# A minibinder for an Xre/MbcA/ParS antitoxin protein

The target is the antitoxin Xre/MbcA/ParS toxin-binding domain-containing protein from Pinirhizobacter.

Target sequence: MPRIAASFESISREIERTSALRDAALLAGFEALEQRNVSLAQMVLMVFGDRRRAAQWMSQPQRALDGRTAWQALMDGDEEELWDALEQRQGGAELASRLRVEG

Starting binder sequence: DIKKLKKAIERIEDAVAFNFRKYTSIKKLAKDNSDNPEIVKILEKELARIRKNIKEDLKILFELRKEFEKAKKQ

Backbone model:
């Protein structure tokens, strides 16, 4: 089975290479976001704690965005929904359970 | 001075985090009262004000982080 084992090693290496290329592109895109909308970029950085995780999150489909990525929401002009998703994720549900509505 | 910059950054981060929690709490309250449009309207005005404050603080944070990184290189 050496041919199959070498094939799996080649497949794994190619997946890692393309993943690294994808991550580099996401980081470059995140830099462009910082230049065009500094507040939004800083928000994502603050929520996720580092640039790599922030850039990765921008490309993951989000339930709060109806299955869209943050990039897709921005292209659709739905920046406010993106703000809502970020603020909700930061722990609003936990804080909401502690909110006292006495009135 | 690096220590003053770090304290200013932490203060802004804390203010943003507090307003994040407040925003999501008020948004849930608006959802929970969705059958009362007058209450929802009041809460949505507060949400807009909080988001504006968050955006302004995040711009300040960006500038402070830039200054902090410059100070570290000296």
């Amino acid at each position: 089975m050496p041919r199959i084992a070498a094939s799996f090693e080649s497949i794994s290496r190619e997946i890692e290479r393309t993943s690294a290329l994808r991550d580099a592109a996401l980081l470059a895109g995140f830099e462009a976001l910082e230049q065009r909308n500094v507040s939004l970029a800083q928000m994502v950085l603050m929520v996720f704690g580092d640039r790599r995780r922030a850039a990765q999150w921008m490309s993951q489909p989000q339930r709060a965005l109806d299955g869209r990525t943050a990039w897709q929401a921005l292209m659709d002009g739905d920046e406010e929904e993106l703000w809502d998703a970020l603020e909700q994720r930061q722990g609003g549900a936990e804080l909401a359970s502690r909110l006292r509505v006495e009135g | 001075d690096i220590k003053k910059l770090k304290k200013a950054i932490e203060r802004i981060e804390d203010a943003v985090a507090f307003n994040f929690r407040k925003y999501t709490s008020i948004k849930k309250l608006a959802k929970d009262n969705s059958d009362n449009p007058e209450i929802v309207k009041i809460l949505e005005k507060e949400l807009a004000r909080i988001r504006k404050n968050i955006k302004e603080d995040l711009k300040i944070l960006f500038e402070l982080r830039k200054e902090f990184e410059k100070a570290k290189k000296q």

All structures and binding outcomes here are model predictions, and experiments might show otherwise.

## The helix faces around the target's Trp83 and Met46

Round 1 changes the binder with F20L, K28L and I54F. Its Phe20 lies against the target's Met43, Glu87 and Gln90, its Ile54 grazes target Trp83 and Glu87, and its Lys28 has no lasting partner. In silico, affinity declines, so the start remains the working design. In a shifted pose, the new Leu20 trades target Met43 for Gly91, and the new Phe54 packs against target Trp83 and Glu87. Binder Lys27 loses its salt bridge to target Asp84, while binder Arg21 nears the like-charged target Arg98. These electrostatic costs may outweigh the added packing.

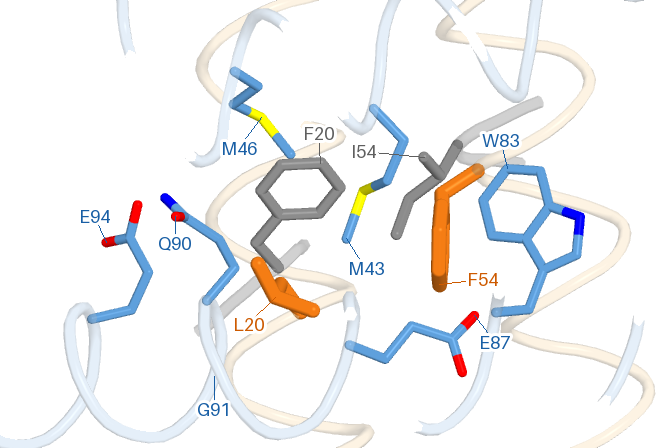
F20L and I54F near target Met43, Trp83, Glu87 and Gln90, with old side chains gray, new ones orange and target residues blue. In every panel, a dashed line is a polar contact in that particular model; a bond that most other predictions lack is treated as absent in the text.

Round 2 tries A17M and K55R. Binder Ala17 has no steady contact, while binder Lys55 bridges to target Glu80, rests on Ser39 and Trp83, and makes a backbone hydrogen bond with that serine. The pair yields a binder predicted to be looser. The new Arg55 keeps those interactions and the new Met17 reaches target Met46. The pose shifts, but the contacts do not explain the decline.

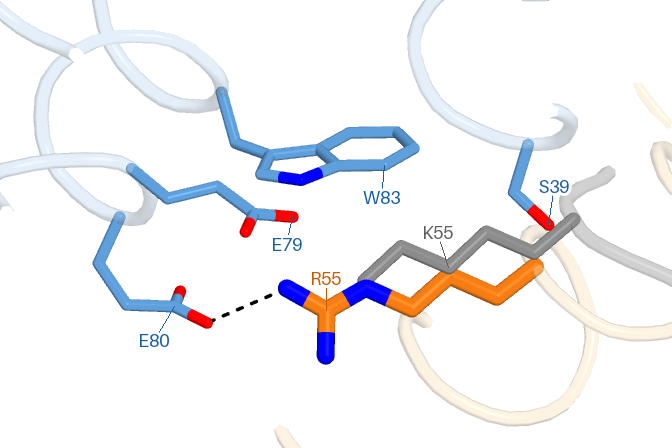
K55R beside target Ser39, Glu80 and Trp83.

Round 3 makes E13D and F62Q, where the old glutamate leans on target Met46 and the ring covers target Val38 and Gln42. The changes are expected to be detrimental to binding. The binder shifts, and its shorter Asp13 only brushes target Met46 and Arg100. Its Gln62 keeps the ring's partners but probably offers the valine a poorer nonpolar surface.

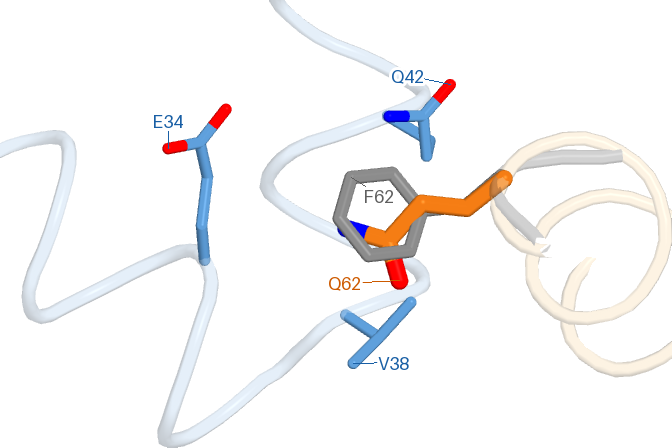
F62Q near target Glu34, Val38 and Gln42, with the old binder laid onto the new pose.

Round 4 replaces the same ring through F62N and adds R51Q. Binder Arg51 lies against target Trp83 and forms salt bridges with the neighbouring Glu80, Asp84 and Glu87. The variant is modelled as a far weaker binder and cannot be placed reliably on the target. Removing a positive charge from that acidic cluster is a plausible cause, though losing the ring may contribute.

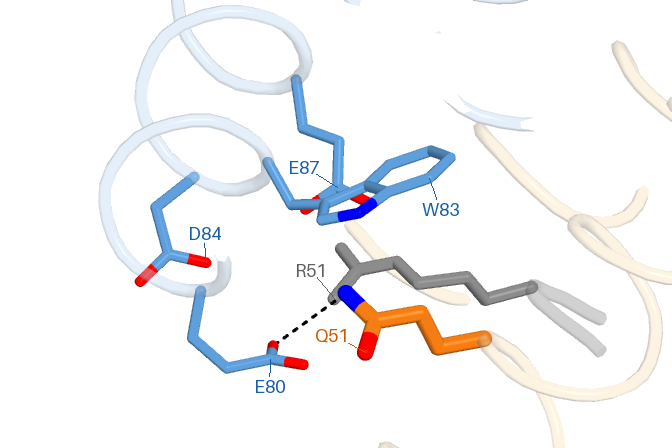
R51Q among target Glu80, Trp83, Asp84 and Glu87.

## Along the first helix and across to the target's Gln42

Round 5 introduces K22Y and S25L at binder positions that make no persistent contact with the target. Computed affinity falls below that of the working design. Neither new side chain engages the target, so the interface offers no explanation.

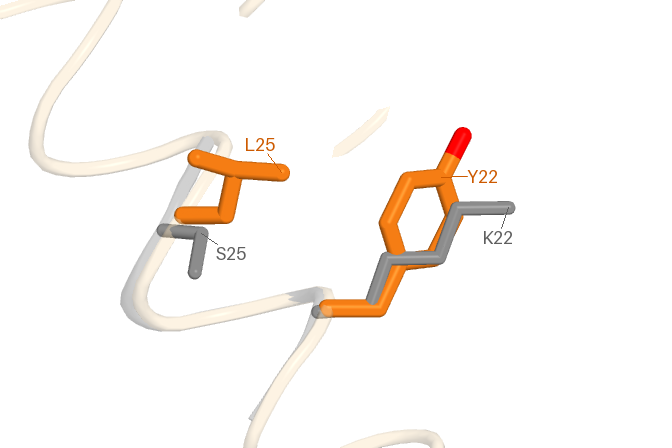
K22Y and S25L, with the old binder laid onto the new pose and no target residue close enough to draw.

Round 6 combines E13D, K27R and L29K. The old glutamate touches target Met46, the lysine pairs with target Asp84, and the leucine has no regular partner. In silico, affinity is on par with the working design, which stays unchanged. The pose shifts, but binder Arg27 preserves the salt bridge. Binder Asp13 again makes only glancing contact, and its tolerance here hints that F62Q was the costlier change in round 3.

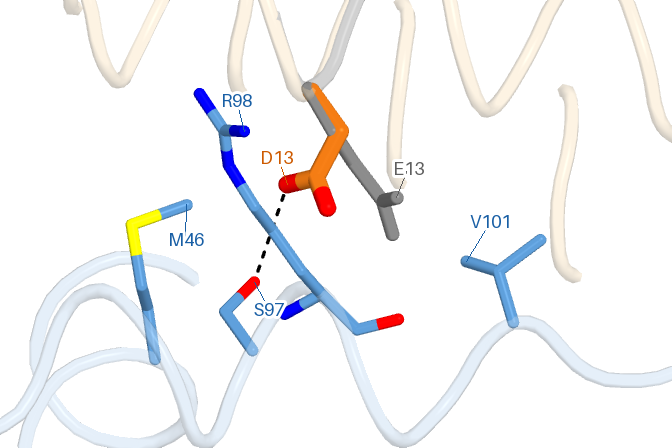
E13D near target Met46, Ser97 and Val101, with the old binder laid onto the new pose.

Round 7 brings F20V and R65L. The ring sits on target Met43, Glu87 and Gln90, and the arginine hydrogen-bonds to target Gln42. Together they yield a binder predicted to be tighter, which becomes the working design. Its Val20 keeps target Glu87 and Gln90, and its Leu65 hardly reaches target Gln42, against which binder Leu61 now settles. Smaller side chains may let the helices reseat more favourably, but neither change is isolated.

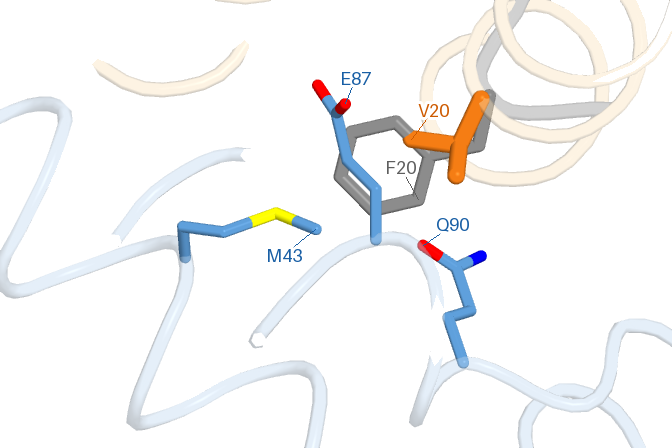
F20V against target Met43, Glu87 and Gln90, with the old binder laid onto the new pose.

Round 8 applies V20M, Y23S and F62Y. The valine touches target Glu87 and Gln90, the tyrosine rests on that same glutamate, and the phenylalanine now spans target Glu34, Val38 and Gln42. The set is predicted to benefit binding and is carried forward. Binder Met20 recovers target Met43, binder Ser23 hydrogen-bonds to target Glu87, and binder Tyr62 retains the ring's packing. The binder's Lys27 and Lys55 also gain salt bridges to target Glu87 and Glu80, respectively. Better nonpolar contact and better pairing with the acids probably both help.

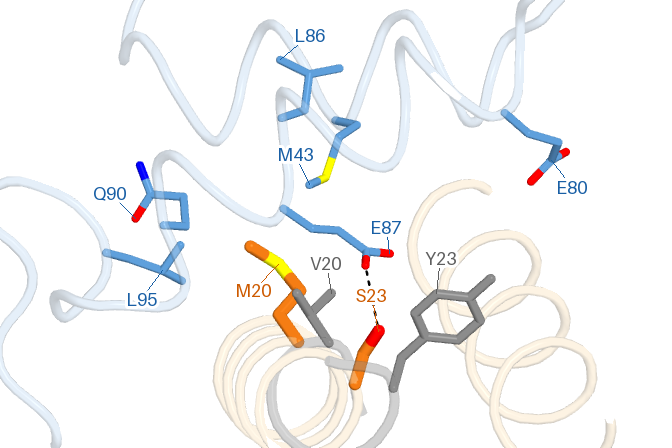
V20M and Y23S beside target Met43, Glu87 and Gln90.

## The acidic cluster and the target's C-terminal stretch

Round 9 tests D14G and R51L. Binder Asp14 pairs with target Arg98 at this stage, and binder Arg51 holds the acidic cluster. The variant is predicted to be a far weaker binder. It adopts a different pose in which neither new residue stays in touch with the target. Lost salt bridges are the likely reason, and glycine may also destabilise the helix.

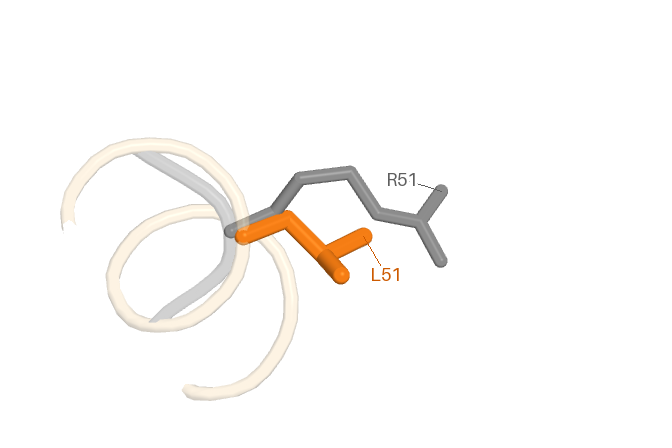
R51L, with the old binder laid onto the new pose and no target residue near enough to draw.

Round 10 makes F18M and L65F. Binder Phe18 has no stable contact, and binder Leu65 just grazes target Gln42. Computed affinity shows no real departure from the working design, so neither is kept. The new Phe65 lies against target Arg100 and Val101, apparently adding little at this edge of the site.

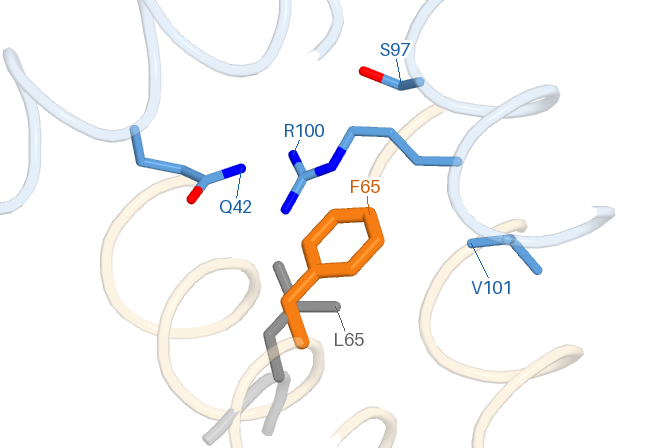
L65F near target Gln42, Arg100 and Val101.

Round 11 tries E10F and K59T. The glutamate skims target Arg98 and Val101, and the lysine rests on target Val38. In silico, affinity matches that of the working design, which is retained. Binder Phe10 packs against target Arg98, Val101 and Glu102, and binder Thr59 still meets target Val38, but binder Lys55 loses its backbone hydrogen bond with target Ser39. The gain and loss may cancel, or both may be minor.

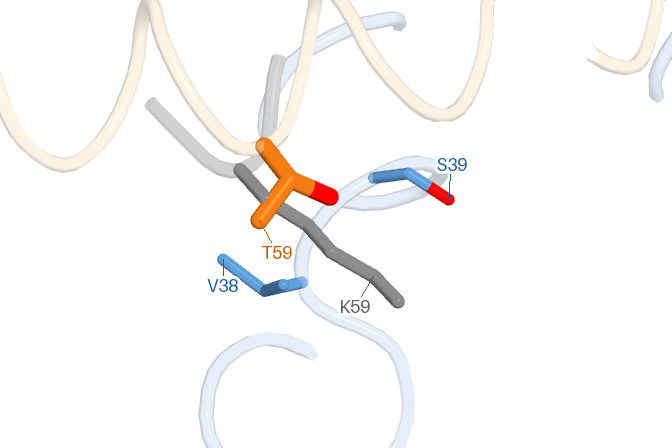
K59T beside target Val38 and Ser39.

## Around the target's Glu87 and Met43

Round 12 pairs M20I with T24L. The methionine contacts target Met43, Glu87 and Gln90, while the threonine scarcely reaches target Gly91. The changes yield a tighter binder in the model, and both enter the working design. Binder Ile20 keeps the methionine's partners, and binder Leu24 lies across target Glu87 and Gln88. Leucine can cover the aliphatic parts of those polar side chains and suits a helix better than threonine, though the isoleucine may share the credit.

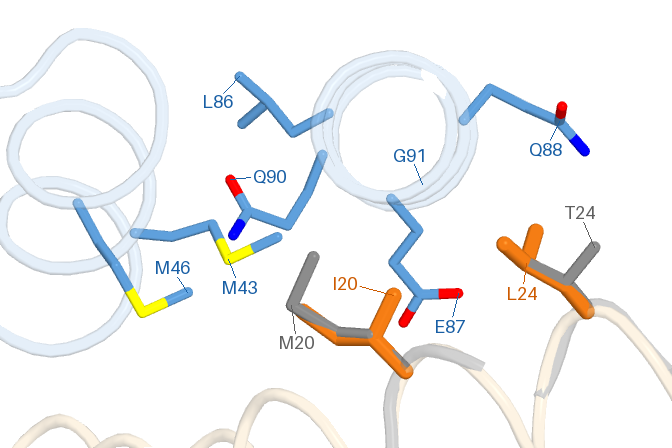
M20I and T24L against target Met43, Glu87, Gln88 and Gln90.

Round 13 introduces L24R and I54Y. The leucine covers target Glu87 and Gln88, and the isoleucine lightly touches target Trp83 and Glu87. The pair is expected to be neutral for binding and is not kept. Binder Arg24 gives up most of the leucine's contact, while binder Tyr54 packs against both of the isoleucine's neighbours and hydrogen-bonds to target Glu87. One change may offset the other.

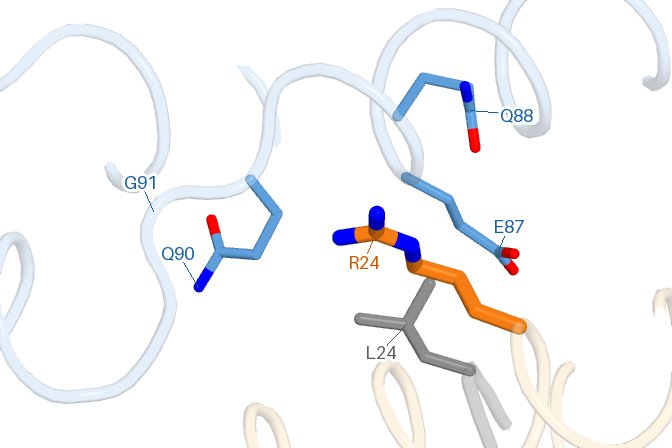
L24R near target Glu87 and Gln88.

Round 14 makes R51K, L58W and K59Y. The arginine engages the acidic cluster and the backbone of target Glu80, the leucine nestles among target Ser39, Gln42, Met43 and Trp83, and the lysine touches target Val38. This variant is computed to be a much weaker binder, with no dependable pose. Tryptophan may be too large for the leucine's niche, and lysine, despite its charge, may not reproduce arginine's spread of hydrogen bonds.

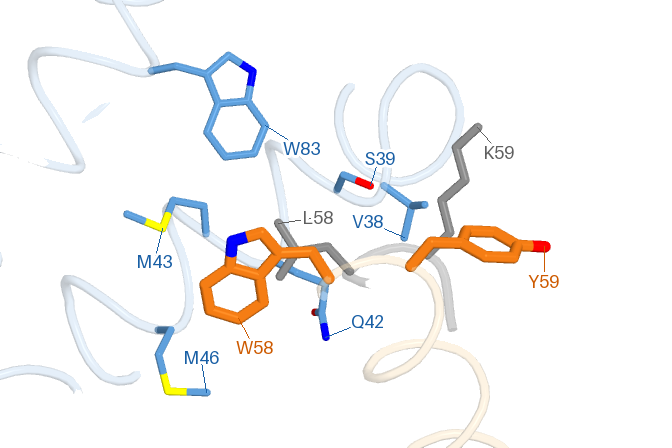
L58W and K59Y with target Val38, Ser39, Gln42, Met43 and Trp83.

Round 15 tests A17R and K70R. Binder Ala17 brushes target Glu94, and binder Lys70 has no consistent partner. Predicted affinity is essentially unchanged, and the working design stands. Binder Arg17 reaches target Met46 and binder Arg21 packs against target Glu94, but binder Tyr62 loses its hydrogen bond and packing with target Glu34. This looks like an even trade.

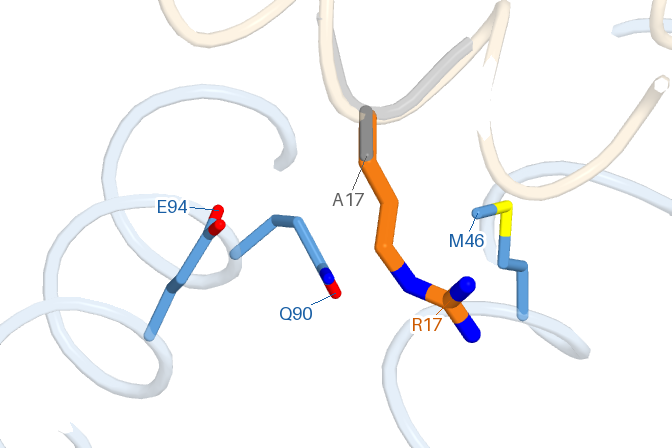
A17R near target Met46, Gln90 and Glu94.

## The salt bridges around the target's Asp84

Round 16 applies R51E and K59N, replacing the binder's arginine at the acidic cluster and its lysine on target Val38. In silico, affinity drops far below that of the working design, and no trustworthy pose emerges. Since position 59 tolerated threonine, the likelier cause is repulsion between the new Glu51 and the target's carboxylates.

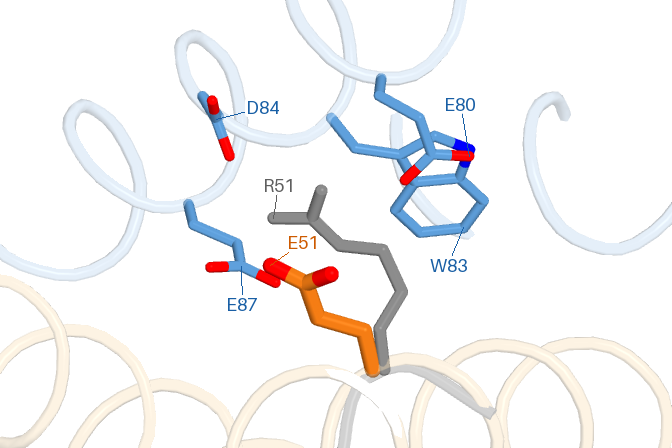
R51E among target Glu80, Trp83, Asp84 and Glu87, with the variant laid onto the earlier design's pose.

Round 17 combines L24N and K27D. The leucine lies on target Glu87 and Gln88, and the lysine bridges target Asp84 and Glu87. They yield a binder predicted to be far looser, whose placement is uncertain. Again an acid would face acids, and asparagine probably forfeits the leucine's packing as well.

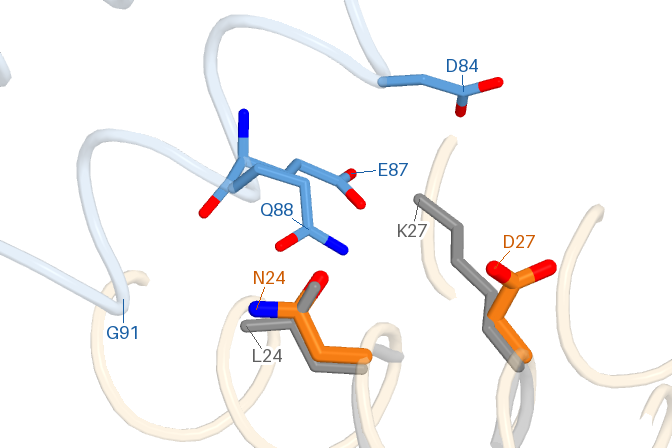
L24N and K27D near target Asp84, Glu87 and Gln88, with the variant laid onto the earlier design's pose.

Round 18 tries I20L and R51I. The isoleucine sits on target Met43, Glu87 and Gln90, and the arginine ties into the acidic cluster. The pair is expected to be strongly detrimental to binding. Binder Leu20 keeps the same partners, but binder Ile51 merely grazes target Glu87. The binder's Lys55 also loses its bridge to target Glu80, and its Tyr62 the hydrogen bond to target Glu34. The contacts point to the missing arginine as the main cost.

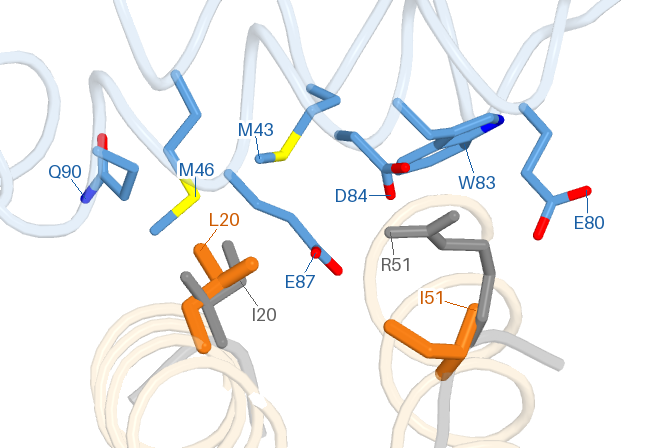
I20L and R51I with target Met43, Glu80, Trp83, Asp84, Glu87 and Gln90.

Round 19 makes L24K, K27S and L58I. Binder Leu24 covers target Glu87 and Gln88, binder Lys27 pairs with target Asp84 and Glu87, and binder Leu58 fills the niche by target Met43 and Trp83. The variant is modelled as a far weaker binder. Its Lys24 and Ile58 keep the old partners, the latter adding target Met46, but its Ser27 offers only a hydrogen bond to target Asp84. As the pose shifts, the binder's Val16 and Leu61 come off target Met46 and Gln42, and its Tyr62 loses the hydrogen bond to target Glu34. Both the lost salt bridges and the altered seating probably matter.

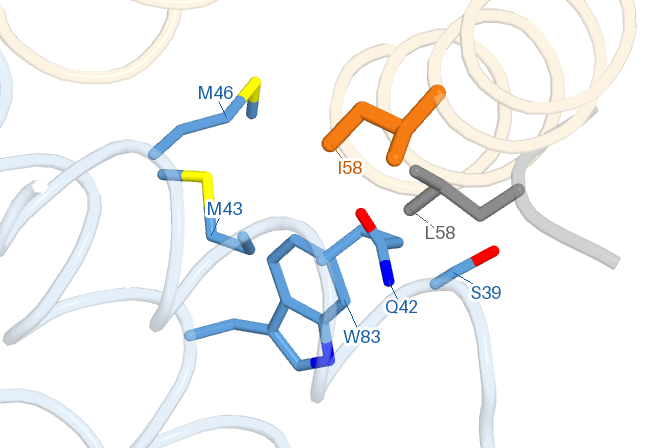
L58I among target Ser39, Gln42, Met43, Met46 and Trp83.

## The whole interface

The best design is the one from round 12. It differs from the start by F20I, Y23S, T24L, F62Y and R65L, and is predicted to bind far better, through a confidently modelled interface.

Final binder sequence: DIKKLKKAIERIEDAVAFNIRKSLSIKKLAKDNSDNPEIVKILEKELARIRKNIKEDLKILYELLKEFEKAKKQ

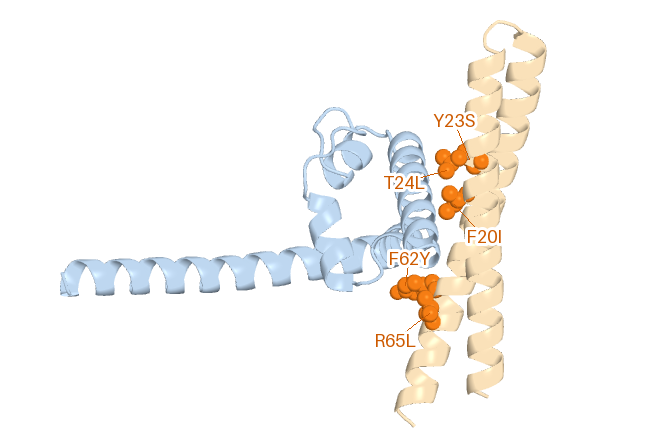
The final complex, with the target pale blue, the binder pale orange and side chains that differ from the start as orange spheres.

The predictions favour positive charge facing the target's Glu80, Asp84 and Glu87, supplied by the binder's Arg51, Lys27 and Lys55 and supported by a hydrogen bond from its Ser23. Every variant lacking Arg51, even one with lysine there, fares far worse, although each carries other changes too. Binder position 27 appears to accept either lysine or arginine.

Around those charges, they favour medium-sized nonpolar side chains on the binder: Ile20 by target Met43 and Gln90, Leu24 over target Glu87 and Gln88, and Leu58 against target Met43 and Trp83. Binder Val16 and Leu61 extend the packing to target Met46 and Gln42. An aromatic ring suits binder position 62, where tyrosine covers target Val38 and Gln42 and can hydrogen-bond to target Glu34.

The predictions argue against acidic or neutral residues at binder positions 27 and 51 and, less certainly, against amides at 62 or reshaping Leu58. Extra packing against the target's C-terminal stretch brings no evident gain in modelled affinity.